The target was a nucleotidyltransferase from Poribacteria bacterium.

Target sequence: MKLADIQKTLAESKDEIRREYKAEIQGIFGSYARGDFHADSDLDLLADFGESASLFDLVGLEEFLEAQFGCKVDVVSRRALRKEVRDAVAKEMVRL

Starting antibody Fv, numbered sequentially along each chain: VH: DVQLVEPGAELVQPGASVKMSCKASGYDISDYPMNWEKQRPGKGLEWIGNINQIFDYTNYDDKFKSKATLTIDTSSNTAYMQLSSLTSEDSAVYYCTRSYPLLPAYWGQGTSVTVSS VL: DIVMTQSQKFMSTSVGDRVSITCKASQNRRLRVAWYQQKPGQSPKALIYLASDRLTGVPDRFTGSGSGTDFTLTISNVQSEDLADYFCLQYTTHPYTFGGGTKLEIK

The predicted pose of the binder on its target:
């Protein structure tokens, strides 16, 4: 699974993601961003959620993207990033 | 424009296999999931499964896991479904459908499979 | 599996009328629901996705609504060409599952 194909799919789904899940994907991080992923690696995504979003929106977004990519997807809210990992994520993140 | 072209009819014997094609035009078949559906007269539609080349997955409804095999040939821009060990219950119209992004949005004309006695 | 039930197998109506076709899901959760029209001798055509959105080229007399377990396709100002079978679909989880269909007849 190539990073460019993931980026294209996220771009094509941007309006549905915003409307149905109250979210905007900011970037890809983790093993897929570093290029050291394997077959059972999670796809790690950083997202901003609107003020009215709930846990149901996050879970729903993960399920939607898992259906598209055929792998486990871990969506992390930007607000939920711990301070000590924030810099590492920023350095490795592939922005959309 | 997206088009999916399927053969019109297949007449096959019980116990045999059939491999039907779905030729895509207007897009690269690897880029989006391809679904397959079965429709028997008066029985409605059943989703068989889907396949995606770029993300390298194949999913089947459990009812069809031992019956159907989905493949893609990217060089000819064609998807295939093979049905094995045919019985009269396999007589149906079979559709290929392209997702957008997950909705089966674009439909072929269907292949009518008749399993003779 | 999520079962989609269309309890009305047949409906009869007249040109100019308003008709509603229902579909009930077996699970109360967020669902992606679509509606299809299949005219005699043709393949299905998608009308509605995400419960309420029309696909491009679908007349605005076709309206989708609902959430939770209850979904409705409404056809206002019915036309003679609306003679067809109508199916709902959930495309949220595998396997995707269709409703059994509702045949709309025009008097």
């Amino acid at each position: 699974m190539k990073l460019a194909d993931i980026q294209k799919t996220l771009a094509e789904s941007k309006d549905e993601i915003r409307r149905e899940y109250k979210a905007e994907i900011q970037g890809i991080f983790g093993s897929y961003a570093r290029g050291d992923f394997h077959a059972d690696s999670d796809l790690d995504l950083l997202a901003d959620f609107g003020e009215s979003a709930s846990l149901f929106d996050l879970v729903g977004l993960e399920e939607f993207l898992e259906a598209q990519f055929g792998c486990k997807v871990d969506v992390v809210s930007r607000r939920a990033l711990r301070k000590e990992v924030r810099d590492a994520v920023a350095k490795e993140m592939v922005r959309l | 424009d997206v088009q999916l072209v399927e053969p019109g009819a297949e007449l096959v014997q019980p116990g045999a296999s059939v491999k039907m094609s779905c030729k895509a035009s207007g897009y690269d078949i690897s880029d989006y999931p391809m679904n397959w559906e079965k429709q028997r007269p008066g029985k409605g539609l059943e989703w068989i499964g889907n396949i995606n080349q770029i993300f390298d997955y194949t999913n089947y409804d459990d009812k069809f896991k031992s019956k159907a095999t989905l493949t893609i040939d990217t060089s000819s821009n064609t998807a295939y479904m093979q049905l094995s060990s045919l019985t009269s219950e396999d007589s149906a119209v079979y559709y290929c459908t392209r997702s957008y992004p997950l909705l089966p949005a674009y439909w072929g004309q269907g292949t009518s499979v008749t399993v003779s006695s | 599996d999520i079962v989609m039930t269309q309890s009305q197998k047949f409906m009869s109506t007249s040109v100019g009328d308003r008709v509603s076709i229902t579909c009930k899901a077996s699970q109360n959760r967020r669902l992606r629901v679509a509606w299809y029209q299949q005219k005699p001798g043709q393949s299905p055509k998608a009308l509605i996705y995400l419960a309420s959105d029309r696909l491009t080229g679908v007349p605005d007399r076709f309206t989708g609504s609902g959430s939770g377990t209850d979904f409705t396709l409404t056809i206002s100002n019915v036309q003679s060409e609306d003679l067809a079978d109508y199916f709902c679909l959930q495309y949220t989880t595998h396997p995707y599952t269709f409703g059994g269909g509702t045949k709309l007849e025009i008097k």

All structures and effects on binding described here are computational predictions, and none has been tested experimentally.

## Candidate 1: VH 31 and 32, VL 50

The first candidate combined VH D31→W, VH Y32→R and VL L50→K. In the starting design, VH D31 formed a salt bridge with target K8, VH Y32 lay against target E12 and hydrogen-bonded to it, and VL L50 rested on target E16 and E20.

The result was a large predicted loss, and the starting design remained the parent sequence. The variant could not be placed reliably on the target, so its contacts were unknown. Positive charges near glutamates look reasonable, but they may not have repaid the loss of a salt bridge and two fitted side chains.

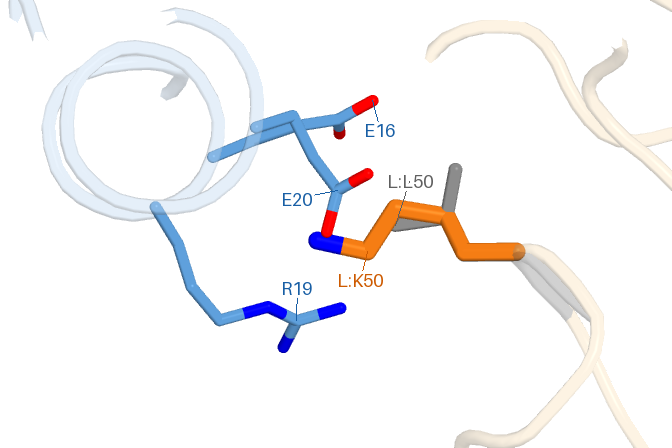
VL L50→K laid onto the parent's pose near target E16, R19 and E20, with the old side chain gray, the new one orange and target residues blue. Here and below, any dashes link polar atoms that lie close in one sampled model; a bond that most other predictions lack is treated as absent in the text.

## Candidate 2: VL 32 and 50

VL R32→M replaced an arginine that hydrogen-bonded to target Y21, while VL L50→P replaced the leucine lying against target E16 and E20.

This pair ranked far worse and was discarded. No dependable model of the complex emerged. Methionine cannot donate arginine's hydrogen bond, and proline may have distorted CDR-L2, so either could have been responsible.

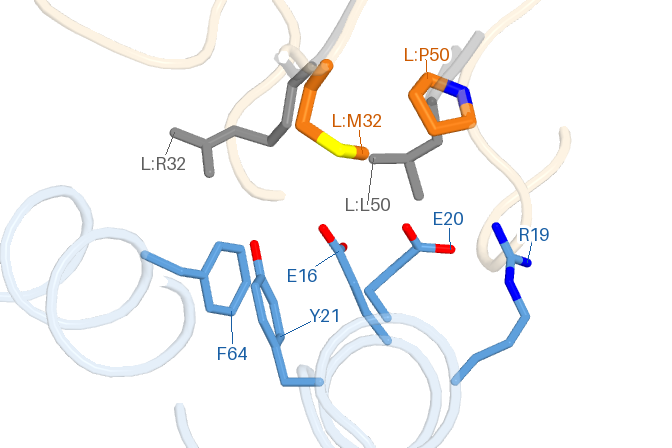
VL R32→M and L50→P superimposed on the parent's pose, beside target E16, E20, Y21 and F64.

## Candidate 3: VL 94

VL H94→K changed a CDR-L3 histidine that had no consistent contact with the target.

The mutation was predicted to improve binding and entered the parent sequence. The lysine itself only grazed target A67, but the salt bridge to target E63 passed from VL R29 to VL R32. Any benefit was probably indirect, since the lysine's own contact hardly explained it.

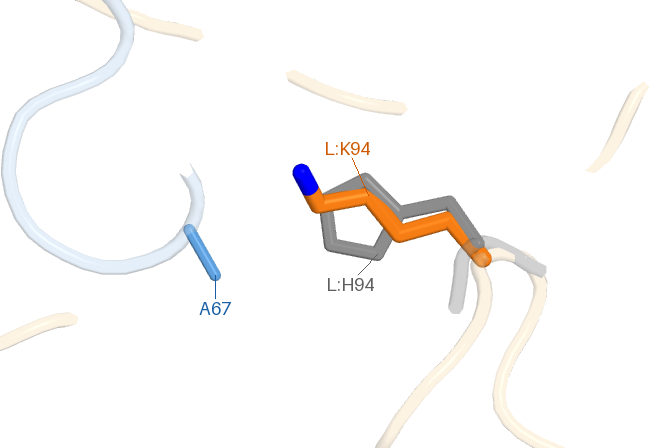
VL H94→K near target A67.

## Candidate 4: Histidines at VL 32 and 50

Next came VL R32→H with VL L50→H. The arginine now engaged both Y21 and E63 of the target, and the leucine still covered target E16 and E20.

The combination was computed to be strongly unfavorable and was dropped, with no trustworthy binding geometry to inspect. Histidine is shorter than arginine and mostly neutral, so it was probably a poor partner for target E63, although the change at VL 50 could also have contributed.

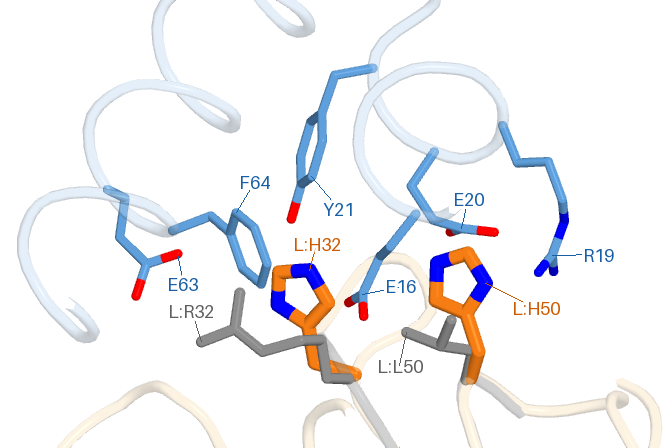
VL R32→H and L50→H laid onto the parent's pose, with target E16, E20, Y21 and E63.

## Candidate 5: VH 32, 101 and 105

This candidate carried VH Y32→K, P101→H and A105→D. The tyrosine had hydrogen-bonded to target E12, the proline had leaned on target F64, and the alanine had made no lasting contact.

Predicted binding was essentially unchanged, so the parent sequence stayed. VH K32 formed a salt bridge with target E12, while VH H101 hydrogen-bonded to target E16 and the backbone of E12. VH D105 found no steady partner. VL R32 settled against target F64 and returned the E63 bridge to VL R29. The new polar contacts may simply have balanced what was given up.

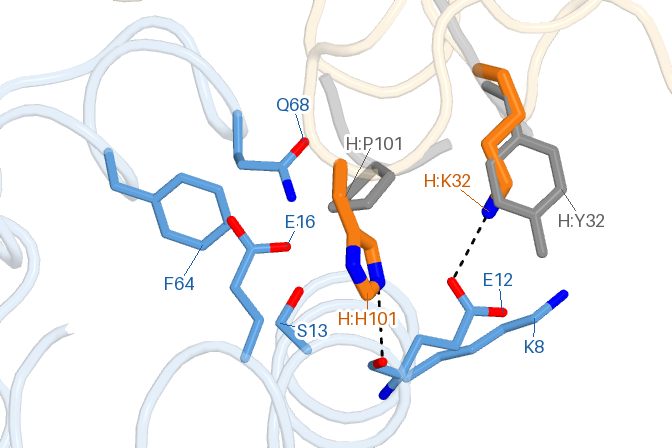
VH P101→H and Y32→K among target K8, E12, E16 and F64.

## Candidate 6: VH 57 and 100, VL 32

VH Y57→W, VH Y100→M and VL R32→Y were made together. VH Y57 had lain across target F69 and G70 and hydrogen-bonded to the backbone of A67. VH Y100 had only brushed target E12, whereas VL R32 had held target Y21 and E63.

A large predicted loss followed, and the mutations were set aside. The binding mode was too uncertain to assign contacts. Removing the charge at VL 32 was again a plausible cause, but so was the bulkier ring at VH 57.

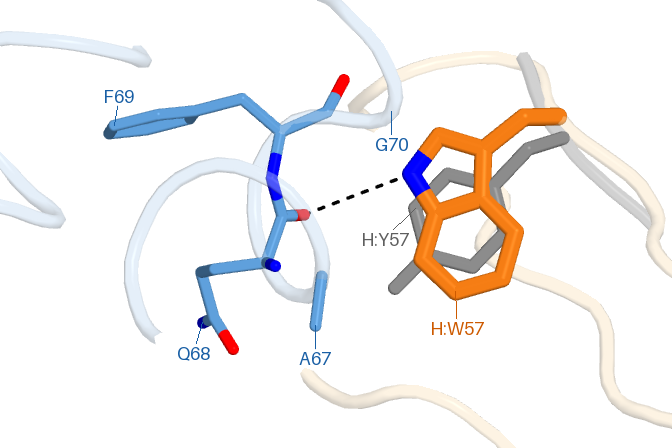
VH Y57→W beside target A67, Q68, F69 and G70.

## Candidate 7: VL 30

VL R30→P replaced a CDR-L1 arginine that paired with target D57, lay against Y21 and donated a hydrogen bond to the backbone of E20.

It ranked worse than the parent sequence and was not kept. Proline made no persistent contact, and the bridge to target E63 shifted from VL R32 to VL R29. This single mutation suggested that the arginine's reach and charge mattered, though proline may also have constrained the loop.

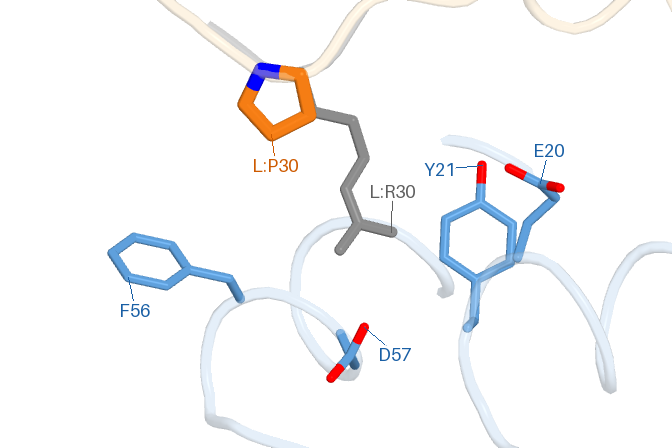
VL R30→P with target E20, Y21, F56 and D57.

## Candidate 8: VH 57 and VL 32

VH Y57→W returned, this time with VL R32→N. The tyrosine had contacted target A67, F69 and G70, and the arginine target Y21 and E63.

Together they were predicted to impair binding severely, leaving the parent sequence in place. VH W57 touched target G70 and hydrogen-bonded to the backbone of Q68 but no longer covered F69, and VL N32 scarcely reached target E63. VL R29 took over that salt bridge and VH P101 gained contact with target E16. However, VL R30 lost its hold on target E20 and Y21, and VH Y32 its hydrogen bond to target E12. Such scattered changes suggested that the whole Fv had shifted.

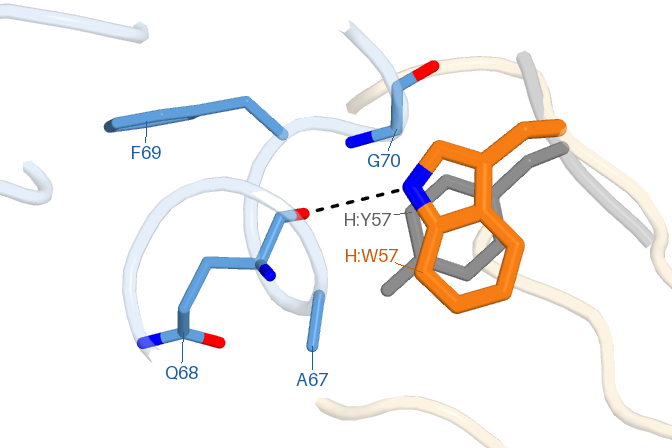
VH Y57→W against the target segment from A67 to G70.

## Candidate 9: VH 31 and 57

VH D31→T changed the partner of target K8, and VH Y57→H changed the ring that spanned target A67, F69 and G70.

This candidate ranked far worse and went no further. It had no well-defined placement on the target. Threonine cannot supply a negative charge for the lysine, and histidine offers less nonpolar surface than tyrosine, but these possible costs could not be separated.

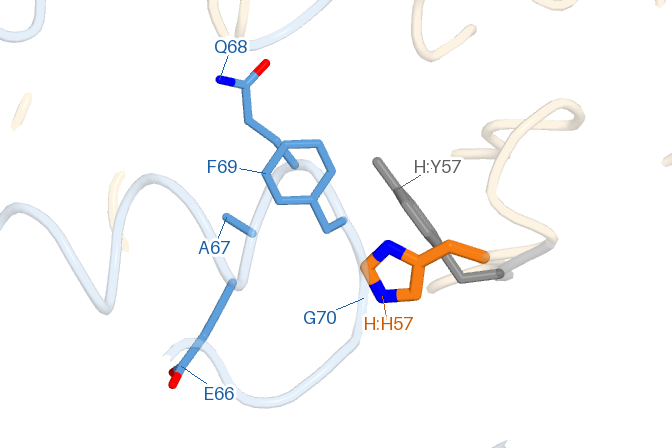
VH Y57→H near target residues E66 to G70.

## Candidate 10: VH 101 and VL 50

VH P101→N altered the CDR-H3 proline next to target F64, and VL L50→V shortened the side chain over target E16 and E20.

The pair gave a predicted gain, and both mutations were carried forward. VH N101 sat against target S13 and hydrogen-bonded to it and to E16, while VL V50 preserved the leucine's contacts. VL R30 added a hydrogen bond to the backbone of target F56, and VL R32 came against target F64. Replacing the rigid proline or trimming the leucine may have let the loops seat more closely, though neither mutation was tested alone.

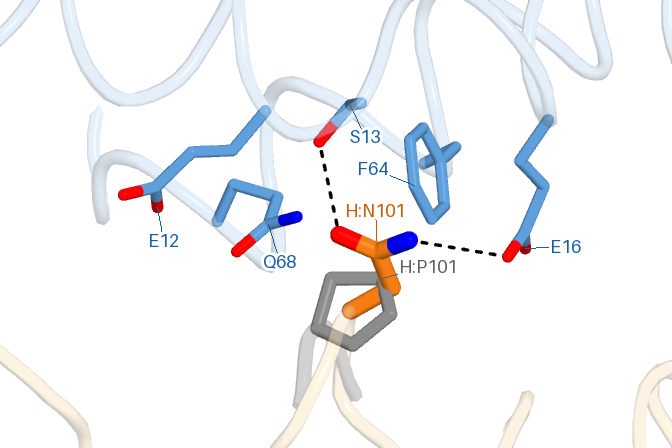
VH P101→N among target E12, S13, E16 and F64.

## Candidate 11: VH 57 and 101, VL 50

Here VH Y57→F and VH N101→H accompanied the reversion VL V50→L. The tyrosine had covered target F69 and G70 and bonded to the backbone at A67 and Q68. The asparagine had engaged target S13 and E16, and the valine target E16 and E20.

The set was computed to be unfavorable and was not adopted. VH F57 lay along target Q68 to G70, VH N52 picked up a bond to the Q68 backbone, and VL L50 kept the valine's contacts. VH H101 retained target E16 but lost S13, while VH D31 and Y32 lost their interactions with target K8 and E12. The larger residues at VH 101 and VL 50 may together have displaced CDR-H1.

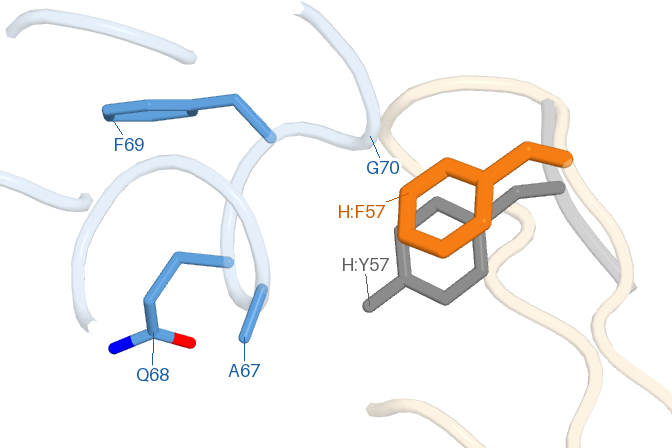
VH Y57→F alongside target A67, Q68, F69 and G70.

## Candidate 12: VH 54

VH I54→Y put an aromatic ring in place of the CDR-H2 isoleucine that rested on target D5.

The predicted loss was large, so the isoleucine stayed. Tyrosine kept the contact with target D5 and even added a hydrogen bond, but neighboring VH F55 lost touch with target T9. The ring may have disturbed the seating of that phenylalanine, although so modest a change did not fully explain the size of the loss.

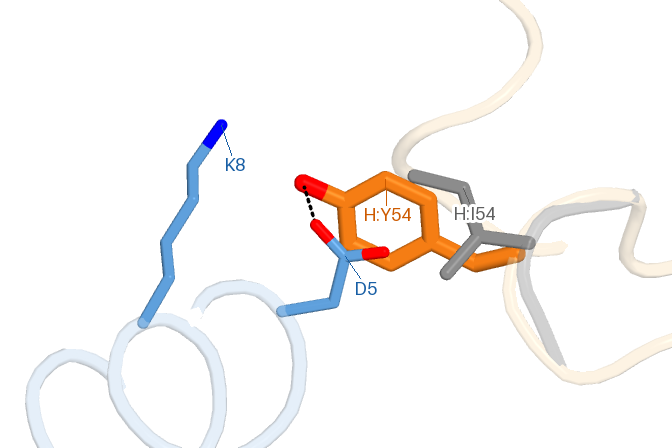
VH I54→Y next to target D5 and K8.

## Candidate 13: VH 33, 52 and 57

This candidate combined VH P33→I, N52→R and Y57→F. The proline had no regular target contact, the asparagine just reached target Q68, and the tyrosine bonded to the target backbone at A67 and Q68 while covering F69 and G70.

It ranked better and became the parent sequence. VH R52 hydrogen-bonded to both the side chain and backbone of target Q68, VH F57 lay over target Q68 to G70, and VH I33 lightly touched target A67 and Q68. Arginine plausibly took over the polar role of the tyrosine hydroxyl while phenylalanine preserved the packing, but the gain could be assigned only to the set.

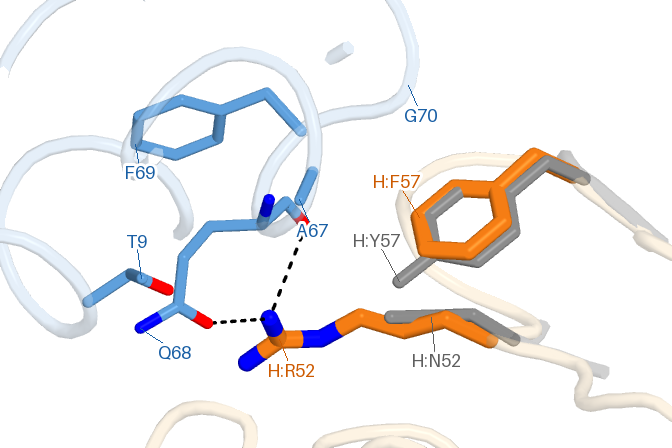
VH Y57→F and N52→R around target A67, Q68, F69 and G70.

## Candidate 14: VH 101

VH N101→V replaced an asparagine that hydrogen-bonded to target S13 and E16 and nestled against both, as well as F64.

The computed effect was neutral, and the asparagine was retained. Valine kept only the contact with target F64, while VL V50 regained contact with target E16. The asparagine's hydrogen bonds therefore seemed to bring little net benefit, perhaps because they only repaid the cost of shedding water.

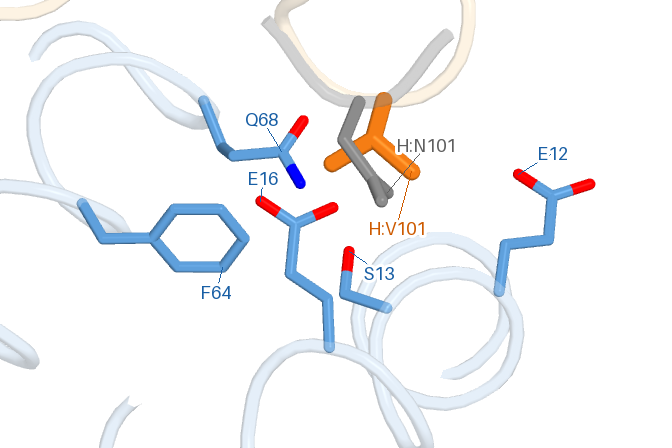
VH N101→V with target S13, E16 and F64.

## Candidate 15: VL 53

VL D53→E lengthened a CDR-L2 side chain that formed a salt bridge with target R19 while sitting near the like charge of E20.

It ranked about level with the parent sequence, which was kept. Glutamate preserved the bridge and added packing against target R19, but remained close to E20. The balance of attraction and repulsion was probably little altered.

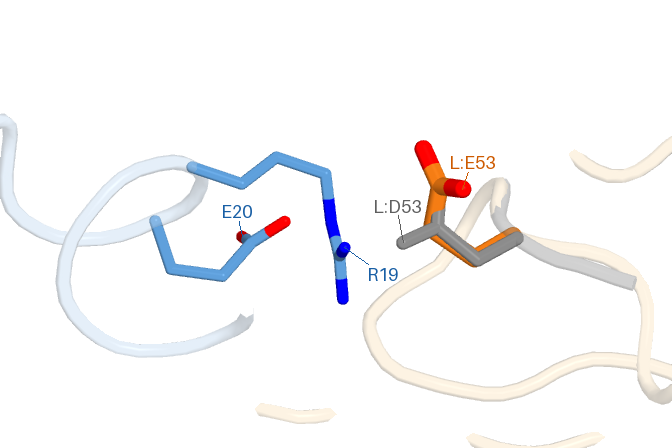
VL D53→E beside target R19 and E20.

## The resulting design and the target's preferences

Candidate 13 was the best design overall. It carried VH P33→I, N52→R, Y57→F and P101→N with VL L50→V and H94→K, ranked far better than the start, and had a confidently modeled interface.

Final sequence: VH: DVQLVEPGAELVQPGASVKMSCKASGYDISDYIMNWEKQRPGKGLEWIGNIRQIFDFTNYDDKFKSKATLTIDTSSNTAYMQLSSLTSEDSAVYYCTRSYNLLPAYWGQGTSVTVSS VL: DIVMTQSQKFMSTSVGDRVSITCKASQNRRLRVAWYQQKPGQSPKALIYVASDRLTGVPDRFTGSGSGTDFTLTISNVQSEDLADYFCLQYTTKPYTFGGGTKLEIK

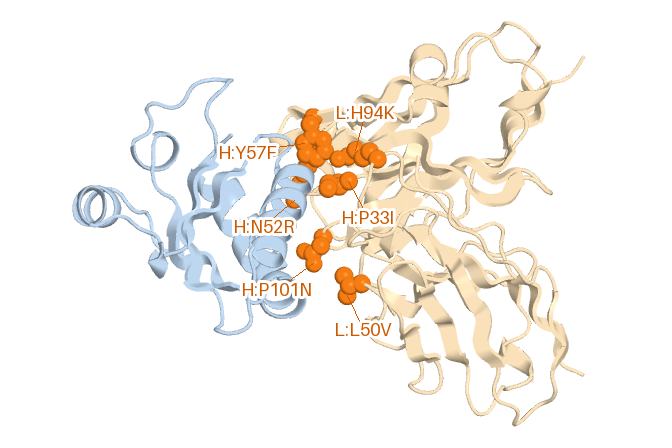
The final complex, with the target pale blue, the binder pale orange and side chains that differ from the start as orange spheres.

The predictions favored a binder with nonpolar packing flanked by matched charges. VH F55 covered target M1, D5, I6, T9 and F69, and VH L102 covered target F64, A67 and Q68, although neither was ever varied. Isoleucine was preferred to tyrosine at VH 54. VH 57 suited tyrosine, or phenylalanine in the company of VH R52 and I33, with the arginine bonding to target Q68.

Long, positive side chains were favored at VL 30 and 32, where arginines reached target D57, E63 and Y21. VH D31 and Y32 held target K8 and E12, and either acidic residue at VL 53 served target R19. VH 101 accepted a compact side chain, polar or not, and VL 50 did best with a small aliphatic one.

The predictions argued against proline at VL 30 and tyrosine at VH 54. Every candidate that replaced VL R32 or VH D31, put tryptophan or histidine at VH 57, or put lysine, proline or histidine at VL 50 also ranked far worse, though those mutations always came in combinations. An added hydrogen bond was not enough by itself to signal a predicted gain.